# Recognizing a β-sheet surface on a Paenibacillus DUF4309 protein

A surface built largely from β-strands poses a mixed chemical problem: a partner must cover exposed nonpolar side chains while satisfying the charged and polar groups between them. Here a 67-residue minibinder faced such a site on a DUF4309 domain-containing protein from Paenibacillus. All structures were computer models, and effects on binding were predicted from their interfaces rather than measured.

Target sequence: MNEDDREAMKTAEEARQEFNRRNYDVTGTFDPLHPTLMGIGIGTNADVVTQRFGEPTEKYLLPDEKEDAAVYSYPGFTIGIRDKKVLFVEVSTRSVSPGLNGLRLGDAKDDAIAKLGKPASETEFVVSYIADGAVLKLDLEPETNKIHSIKLFPEE

Starting binder: RRRRIYVRFTMLPDGRIRLFAYMSSLYLLVAEYDPDTNTVDAEMVDDHGRRYRATALLNEEAEAVPE

Predicted structure:
């Protein structure tokens, strides 16, 4: 690979990152009466997901006892689909804003609580917020108390 | 009664194993990576103290099974 090829690959990667930010960042707040993550609520029609974010990078199945869930994998977040409706949303990168009052992965637990309010439960591993039909969970790195994953899934 | 729990393991730049769990909050207790097979063998715990194990290829999904 020569220097011109390296420069072209670098520019293409920068364009992909800018495209991902422009198409996936979500600004907004967490409303327990209308809970969303990445601007997507549990039970949202799958067509809304692809209208919002385009085709996922990858689709695959998670087997289940009753009905398999399709996973729409995007750069840094995944959306589970069952019966054409959103089953869960998970965010695993700091590089996108998940629509939670400015909160991002890597933020400290105390900053998250300041932004989202008093949690329903709090352990050394997770901070949980109960909302209408859904639970928002912030998984913590125990040694640093920083968020390493954010999840929205059905209340059970 | 319990939904199946799926996990994926990735390797951080410093060599540590990171756990990702679908629709669950699991915490990594022990992870052993075998570079010859590219597999992670892990023990995890949920927020109720229940323990789970999984064996997975790095970066691929696997079921976490109760101990």
């Amino acid at each position: 690979m020569n220097e011109d090829d390296r420069e072209a690959m670098k520019t293409a990667e920068e364009a992909r990152q800018e495209f991902n930010r422009r198409n996936y960042d979500v600004t907004g707040t967490f409303d327990p009466l209308h809970p969303t993550l990445m601007g997507i609520g549990i039970g949202t029609n799958a067509d809304v997901v692809t209208q919002r974010f385009g085709e996922p990078t990858e689709k695959y199945l998670l087997p289940d006892e009753k009905e398999d869930a399709a996973v729409y994998s995007y750069p840094g977040f995944t959306i589970g689909i069952r019966d054409k409706k959103v089953l869960f949303v998970e965010v695993s990168t700091r590089s996108v804003s998940p629509g939670l009052n400015g909160l991002r992965l890597g933020d400290a637990k105390d900053d998250a609580i300041a932004k989202l309010g008093k949690p329903a439960s709090e352990t050394e591993f997770v901070v949980s917020y109960i909302a209408d039909g859904a639970v928002l969970k912030l998984d913590l790195e125990p040694e640093t108390n920083k968020i390493h994953s954010i999840k929205l899934f059905p209340e059970e | 009664r319990r939904r199946r729990i799926y996990v994926r393991f990735t390797m951080l730049p410093d060599g540590r194993i990171r756990l990702f769990a679908y629709m669950s909050s699991l915490y990594l207790l022990v992870a052993e990576y075998d570079p010859d097979t590219n597999t992670v063998d892990a023990e995890m715990v949920d927020d109720h103290g229940r323990r789970y194990r999984a064996t997975a290829l790095l970066n691929e999904e696997a079921e976490a099974v109760p101990e």

In the starting model, binder Y6, Y22 and M23 covered a nonpolar patch formed by target L62, P63, L87, F88 and F153, while binder Y27 rested against target F125 and V126. Binder A21 and S24 made backbone hydrogen bonds to target K151, and binder D47 paired with target K137. Each variant was made from and compared with the baseline, the best design up to that point.

## 1. F20I and Y27F

The variant carrying F20I and Y27F ranked lower than the starting design. Binder F20 had lain against target S92, and binder Y27 against target F125 and V126. One mutation removed an aromatic ring and the other a hydroxyl, but the variant could not be placed reliably, leaving the cause unresolved.

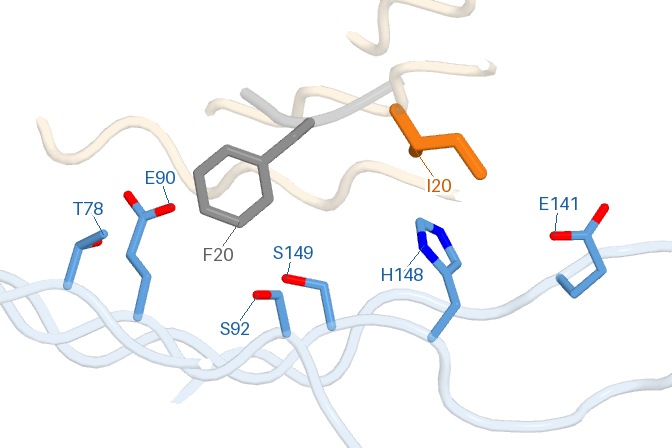
F20I is overlaid on the earlier pose near target E90, S92 and H148, with the old side chain gray, the new one orange and target residues blue. Dashes in these pictures mark polar contacts in a single prediction; only those that persist from model to model count as bonds in the text.

## 2. R4K and R8Q

Together, R4K and R8Q were predicted to diminish binding. Binder R4 had only grazed target P63, D64 and E65, and binder R8 had brushed target Y60. Lysine kept one positive charge, while glutamine removed the other. The variant's placement was uncertain, and such marginal contacts did not explain the decline.

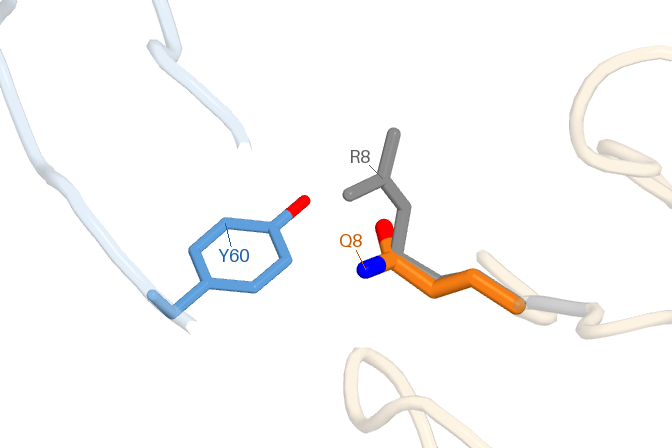
R8Q is shown beside target Y60, with the variant laid onto the earlier pose.

## 3. R16K and A21Y

Combining R16K with A21Y gave a poorer predicted binder. On the binder's second strand, R16 had scarcely reached target E141, while A21 had made a backbone hydrogen bond to target K151. A bulky tyrosine may have hindered that close approach, although no dependable model of the complex emerged.

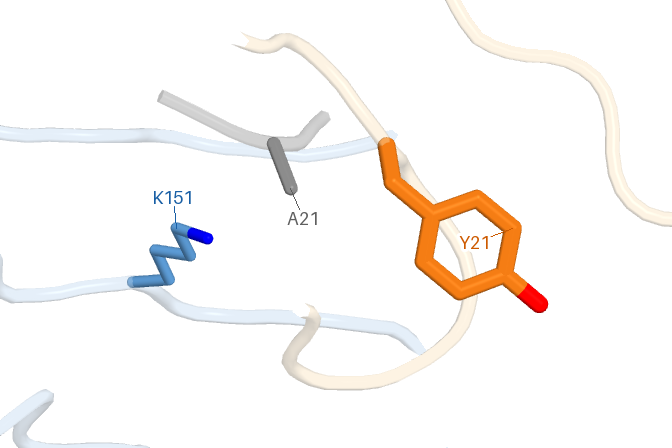
A21Y is shown with target K151.

## 4. F20Y and S25Q

With F20Y and S25Q, the binder was predicted to bind more weakly. Its F20 had contacted target S92, and its loop residue S25 had touched target V126 and hydrogen-bonded to target D139. Glutamine may have been too long for that arrangement, but the pose was uncertain and the added tyrosine hydroxyl could also have mattered.

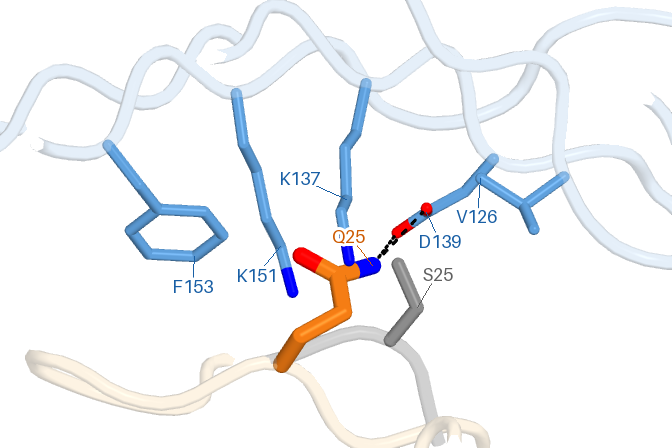
S25Q is shown among target V126, K137, D139 and K151.

## 5. E61M

The single mutation E61M left predicted binding essentially unchanged and was not retained. Binder E61 had rested on target Y60 and hydrogen-bonded to it; methionine gave up that bond but also reached target L62. Elsewhere, binder R16 gained a salt bridge to target E141, while hydrogen bonds from binder A21, Y22 and S24 disappeared. Gains and losses apparently balanced.

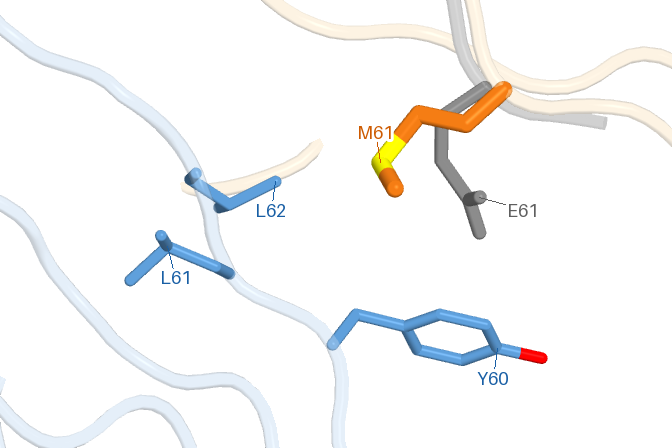
E61M is shown beside target Y60, L61 and L62.

## 6. D47E

On its own, D47E was predicted to boost binding greatly, and the variant became the baseline. This binder loop residue kept its salt bridge to target K137 and now also lay against target V126. The extra methylene probably supplied reach and nonpolar surface without sacrificing the charge pair. Further away, binder R4 gained a salt bridge to target E65, and binder Y27 a hydrogen bond to target E141.

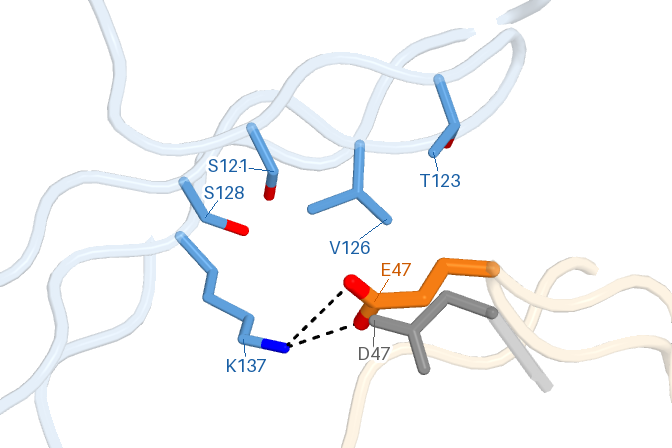
D47E is shown with target T123, V126, S128 and K137.

## 7. Y27R and E61V

The pair Y27R and E61V ranked higher, and both were carried forward. Binder R27 kept contact with target F125 but lost the tyrosine's contacts with target E141 and P142. Binder V61 touched target Y60 and P63, though no longer L62; valine plausibly suited these neighbors better than a carboxylate had. Binder R3 also engaged target F153, P154 and E156, while binder R4 and R8 lost salt bridges. Neither mutation could be credited alone.

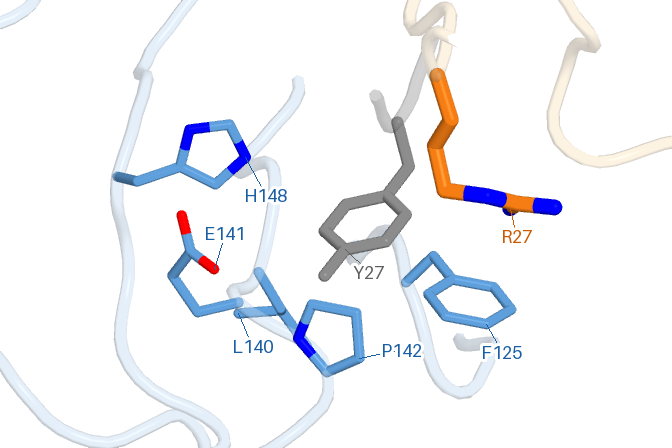
Y27R is shown near target F125, E141 and P142.

## 8. R27K and V61I

Introducing R27K and V61I made little difference to the ranking, so the baseline stood. Binder K27 stayed against target F125 and added a salt bridge to target E124. Binder I61 kept target P63 but exchanged Y60 for V71, and binder R8 also left target Y60. These conservative substitutions rearranged contacts without an evident net benefit.

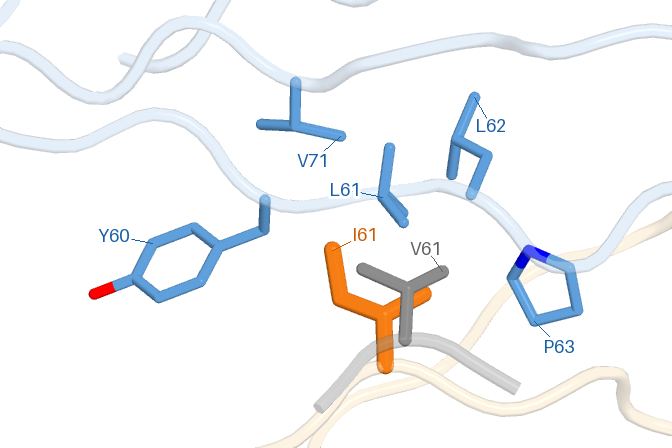
V61I is shown with target Y60, P63 and V71.

## 9. Y22V and A62W

A variant with Y22V and A62W was predicted to bind more weakly. Binder Y22 had covered target F88 and E90, whereas valine met L62 and F88. Binder A62 had skimmed target P63, and tryptophan found no consistent partner despite its size. Binder F20 and R8 gained contacts, but these were perhaps outweighed as binder R3 lost target F153 and P154, and binder Y6 lost target L62.

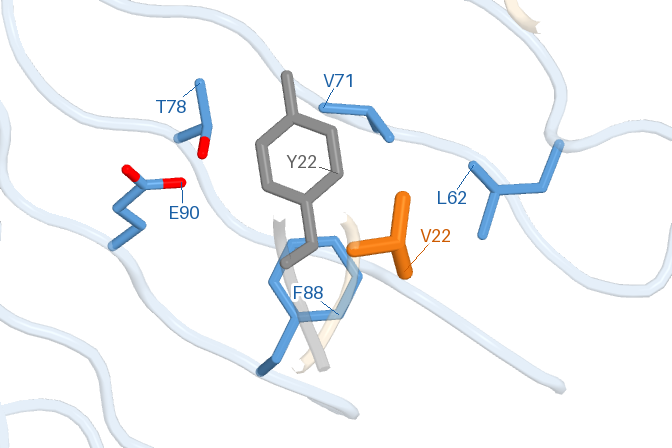
Y22V is shown among target L62, F88 and E90.

## 10. R8L and A21Y

R8L together with A21Y ranked far lower. Binder L8 lost the arginine's contact with target Y60. Binder Y21 lay against target K151 and F153 but lacked alanine's backbone hydrogen bond to K151. The whole binder shifted, making new contacts through its T10 and F20 while its R3 lost others. The larger ring may have forced this move, although its effect was not isolated.

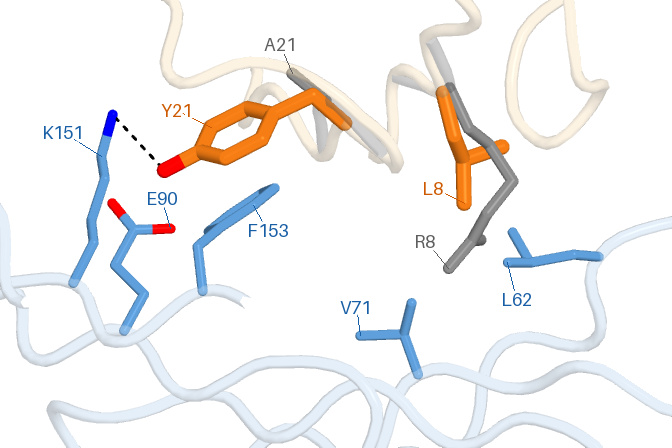
A21Y and R8L are shown with target L62, K151 and F153, with the old binder laid onto the new pose.

## 11. R8F and M23Y

The mutations R8F and M23Y produced a much poorer predicted binder. Binder F8 still touched target Y60, though without a positive charge. Binder M23 had contacted target L87, F88, F153 and P154, whereas tyrosine reached only L87. Flexible methionine probably conformed to this patch better than a rigid ring, but losing the arginine may have contributed too.

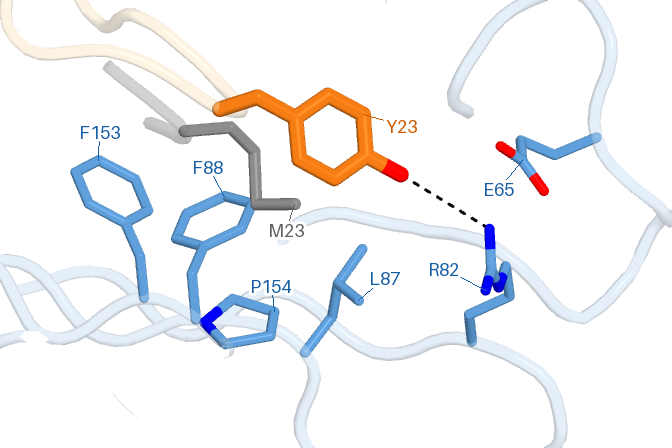
M23Y is shown with target L87, F88, F153 and P154.

## 12. R27E and A62Q

R27E and A62Q were jointly predicted to diminish binding. Binder E27 remained against target F125, binder Q62 only brushed target P63 as alanine had, and binder R4 regained its salt bridge to target E65. The contacts did not explain the decline, though repulsion between the new carboxylate and target E124 or E141 was one possibility.

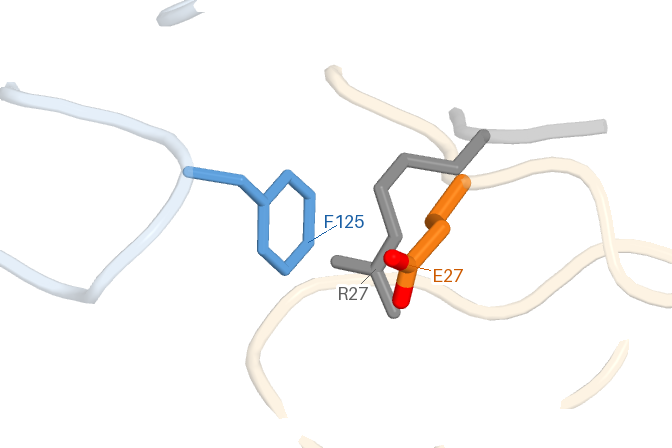
R27E is shown beside target F125.

## 13. R8M and Y22E

With R8M and Y22E, the design was predicted to bind far more weakly. Binder R8 had leaned on target Y60, and binder Y22 on target F88 and E90. Replacing a ring with a negative charge beside a phenylalanine and another acid was plausibly costly, but no trustworthy pose was available to support that reading.

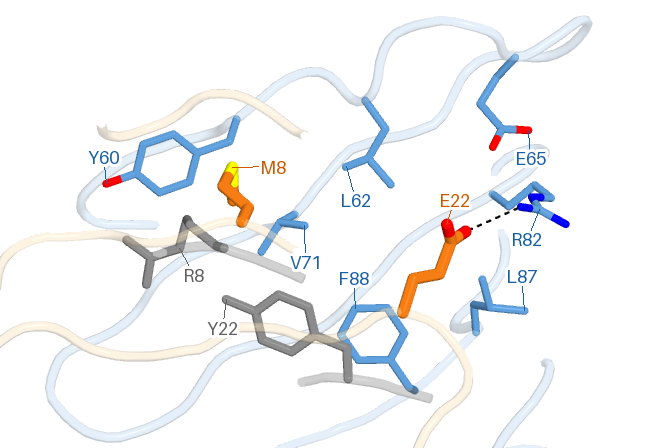
Y22E and R8M are shown with target Y60, L62 and F88.

## 14. R3W and E47I

The combination of R3W and E47I ranked far lower. Binder R3 had touched target F153, hydrogen-bonded to the backbone of target P154 and paired with target E156. Binder E47 had joined target V126 and K137. Neither replacement could form a salt bridge, a likely source of the penalty, although the variant's position on the target remained unclear.

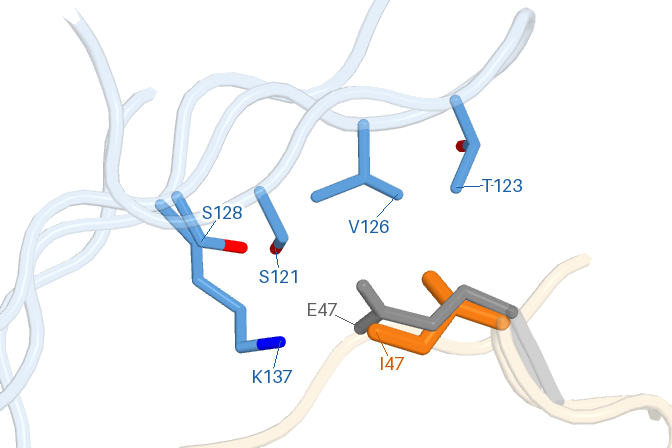
E47I is shown near target V126 and K137, with the variant laid onto the earlier pose.

## 15. Y6L and Y22V

Y6L paired with Y22V ranked about level with the baseline, which was kept. Binder L6 held target L62 but lost P63, and binder V22 again met target L62 and F88 in place of F88 and E90. Gains at binder R8 and F20 may have offset losses at binder R3 and M23. Smaller aliphatic side chains were thus tolerated together, suggesting that Y22V alone need not explain variant 9.

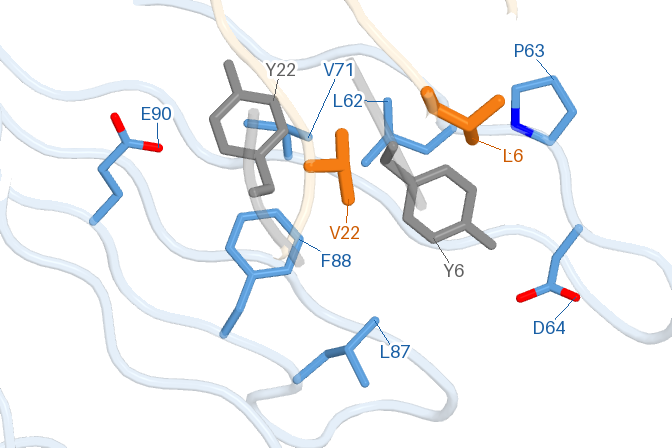
Y6L and Y22V are shown among target L62, P63, F88 and E90.

## 16. R27Y and V30S

The variant with R27Y and V30S was predicted to bind more tightly and became the baseline. Binder Y27 extended from target F125 to P142 and E141, hydrogen-bonding to the latter. Binder R8 paired with target E58 and binder Y22 hydrogen-bonded to target Y60, while binder R3 and M23 lost some contacts. Neither valine nor serine at binder position 30 consistently touched the target, so the restored tyrosine offered the more direct explanation, but an indirect effect of S30 could not be excluded.

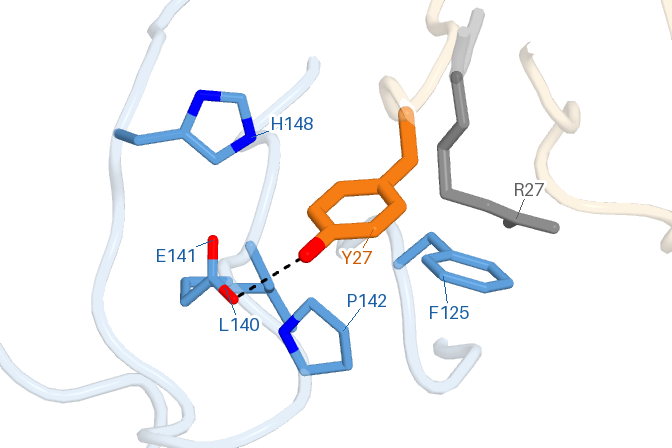
R27Y is shown near target F125, E141 and P142.

## 17. S24W and E47I

S24W and E47I together were predicted to diminish binding sharply. Binder S24 had made a backbone hydrogen bond to target K151, and binder E47 had contacted target V126 and K137. Tryptophan may have crowded the binder loop, while isoleucine could not pair with lysine. The complex could not be modelled with confidence, and the two effects were not separated.

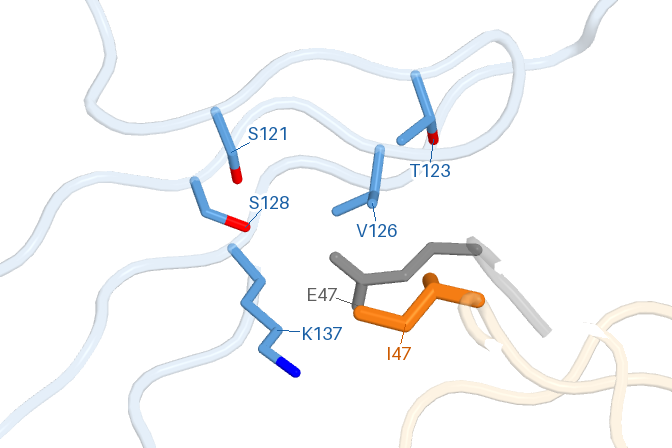
E47I is shown with target T123, V126, S128 and K137.

## What the target asks of a binder

The best design overall was variant 16: RRRRIYVRFTMLPDGRIRLFAYMSSLYLLSAEYDPDTNTVDAEMVDEHGRRYRATALLNEVAEAVPE

It differed from the start by V30S, D47E and E61V, position 27 having returned to tyrosine. It ranked far higher than the start, with a confidently modelled interface.

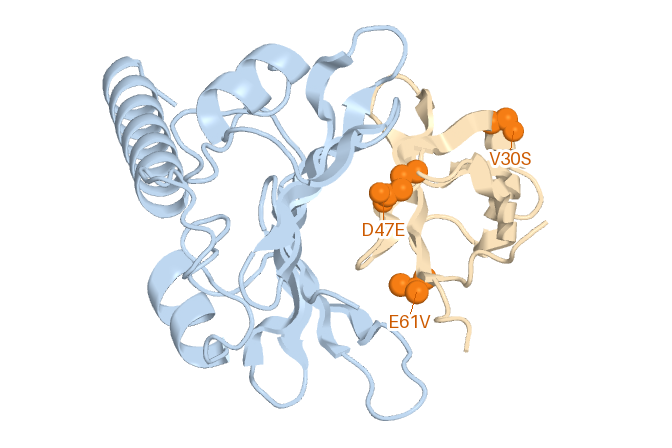
The final complex is shown with the target pale blue, the binder pale orange and side chains that differ from the start as orange spheres.

The predictions most clearly favored glutamate at binder position 47, long enough to touch target V126 while pairing with target K137. They also favored nonpolar coverage: flexible binder M23 over target L87, F88 and F153, and binder Y6, Y22 and V61 around target Y60, L62 and P63. Aliphatic alternatives were tolerated at those last three positions. At binder position 27, tyrosine combined contact with target F125 and a hydrogen bond to target E141, although basic residues were also accommodated.

The preferred design kept small residues at binder positions 21, 24 and 25 for hydrogen bonding to target K151 and D139, and arginine at position 8 for target E58 and Y60. The predictions argued against bulk at those small positions, tyrosine at 23, acids at 22 or 27, and isoleucine at 47, although each of these cautions rested on paired mutations.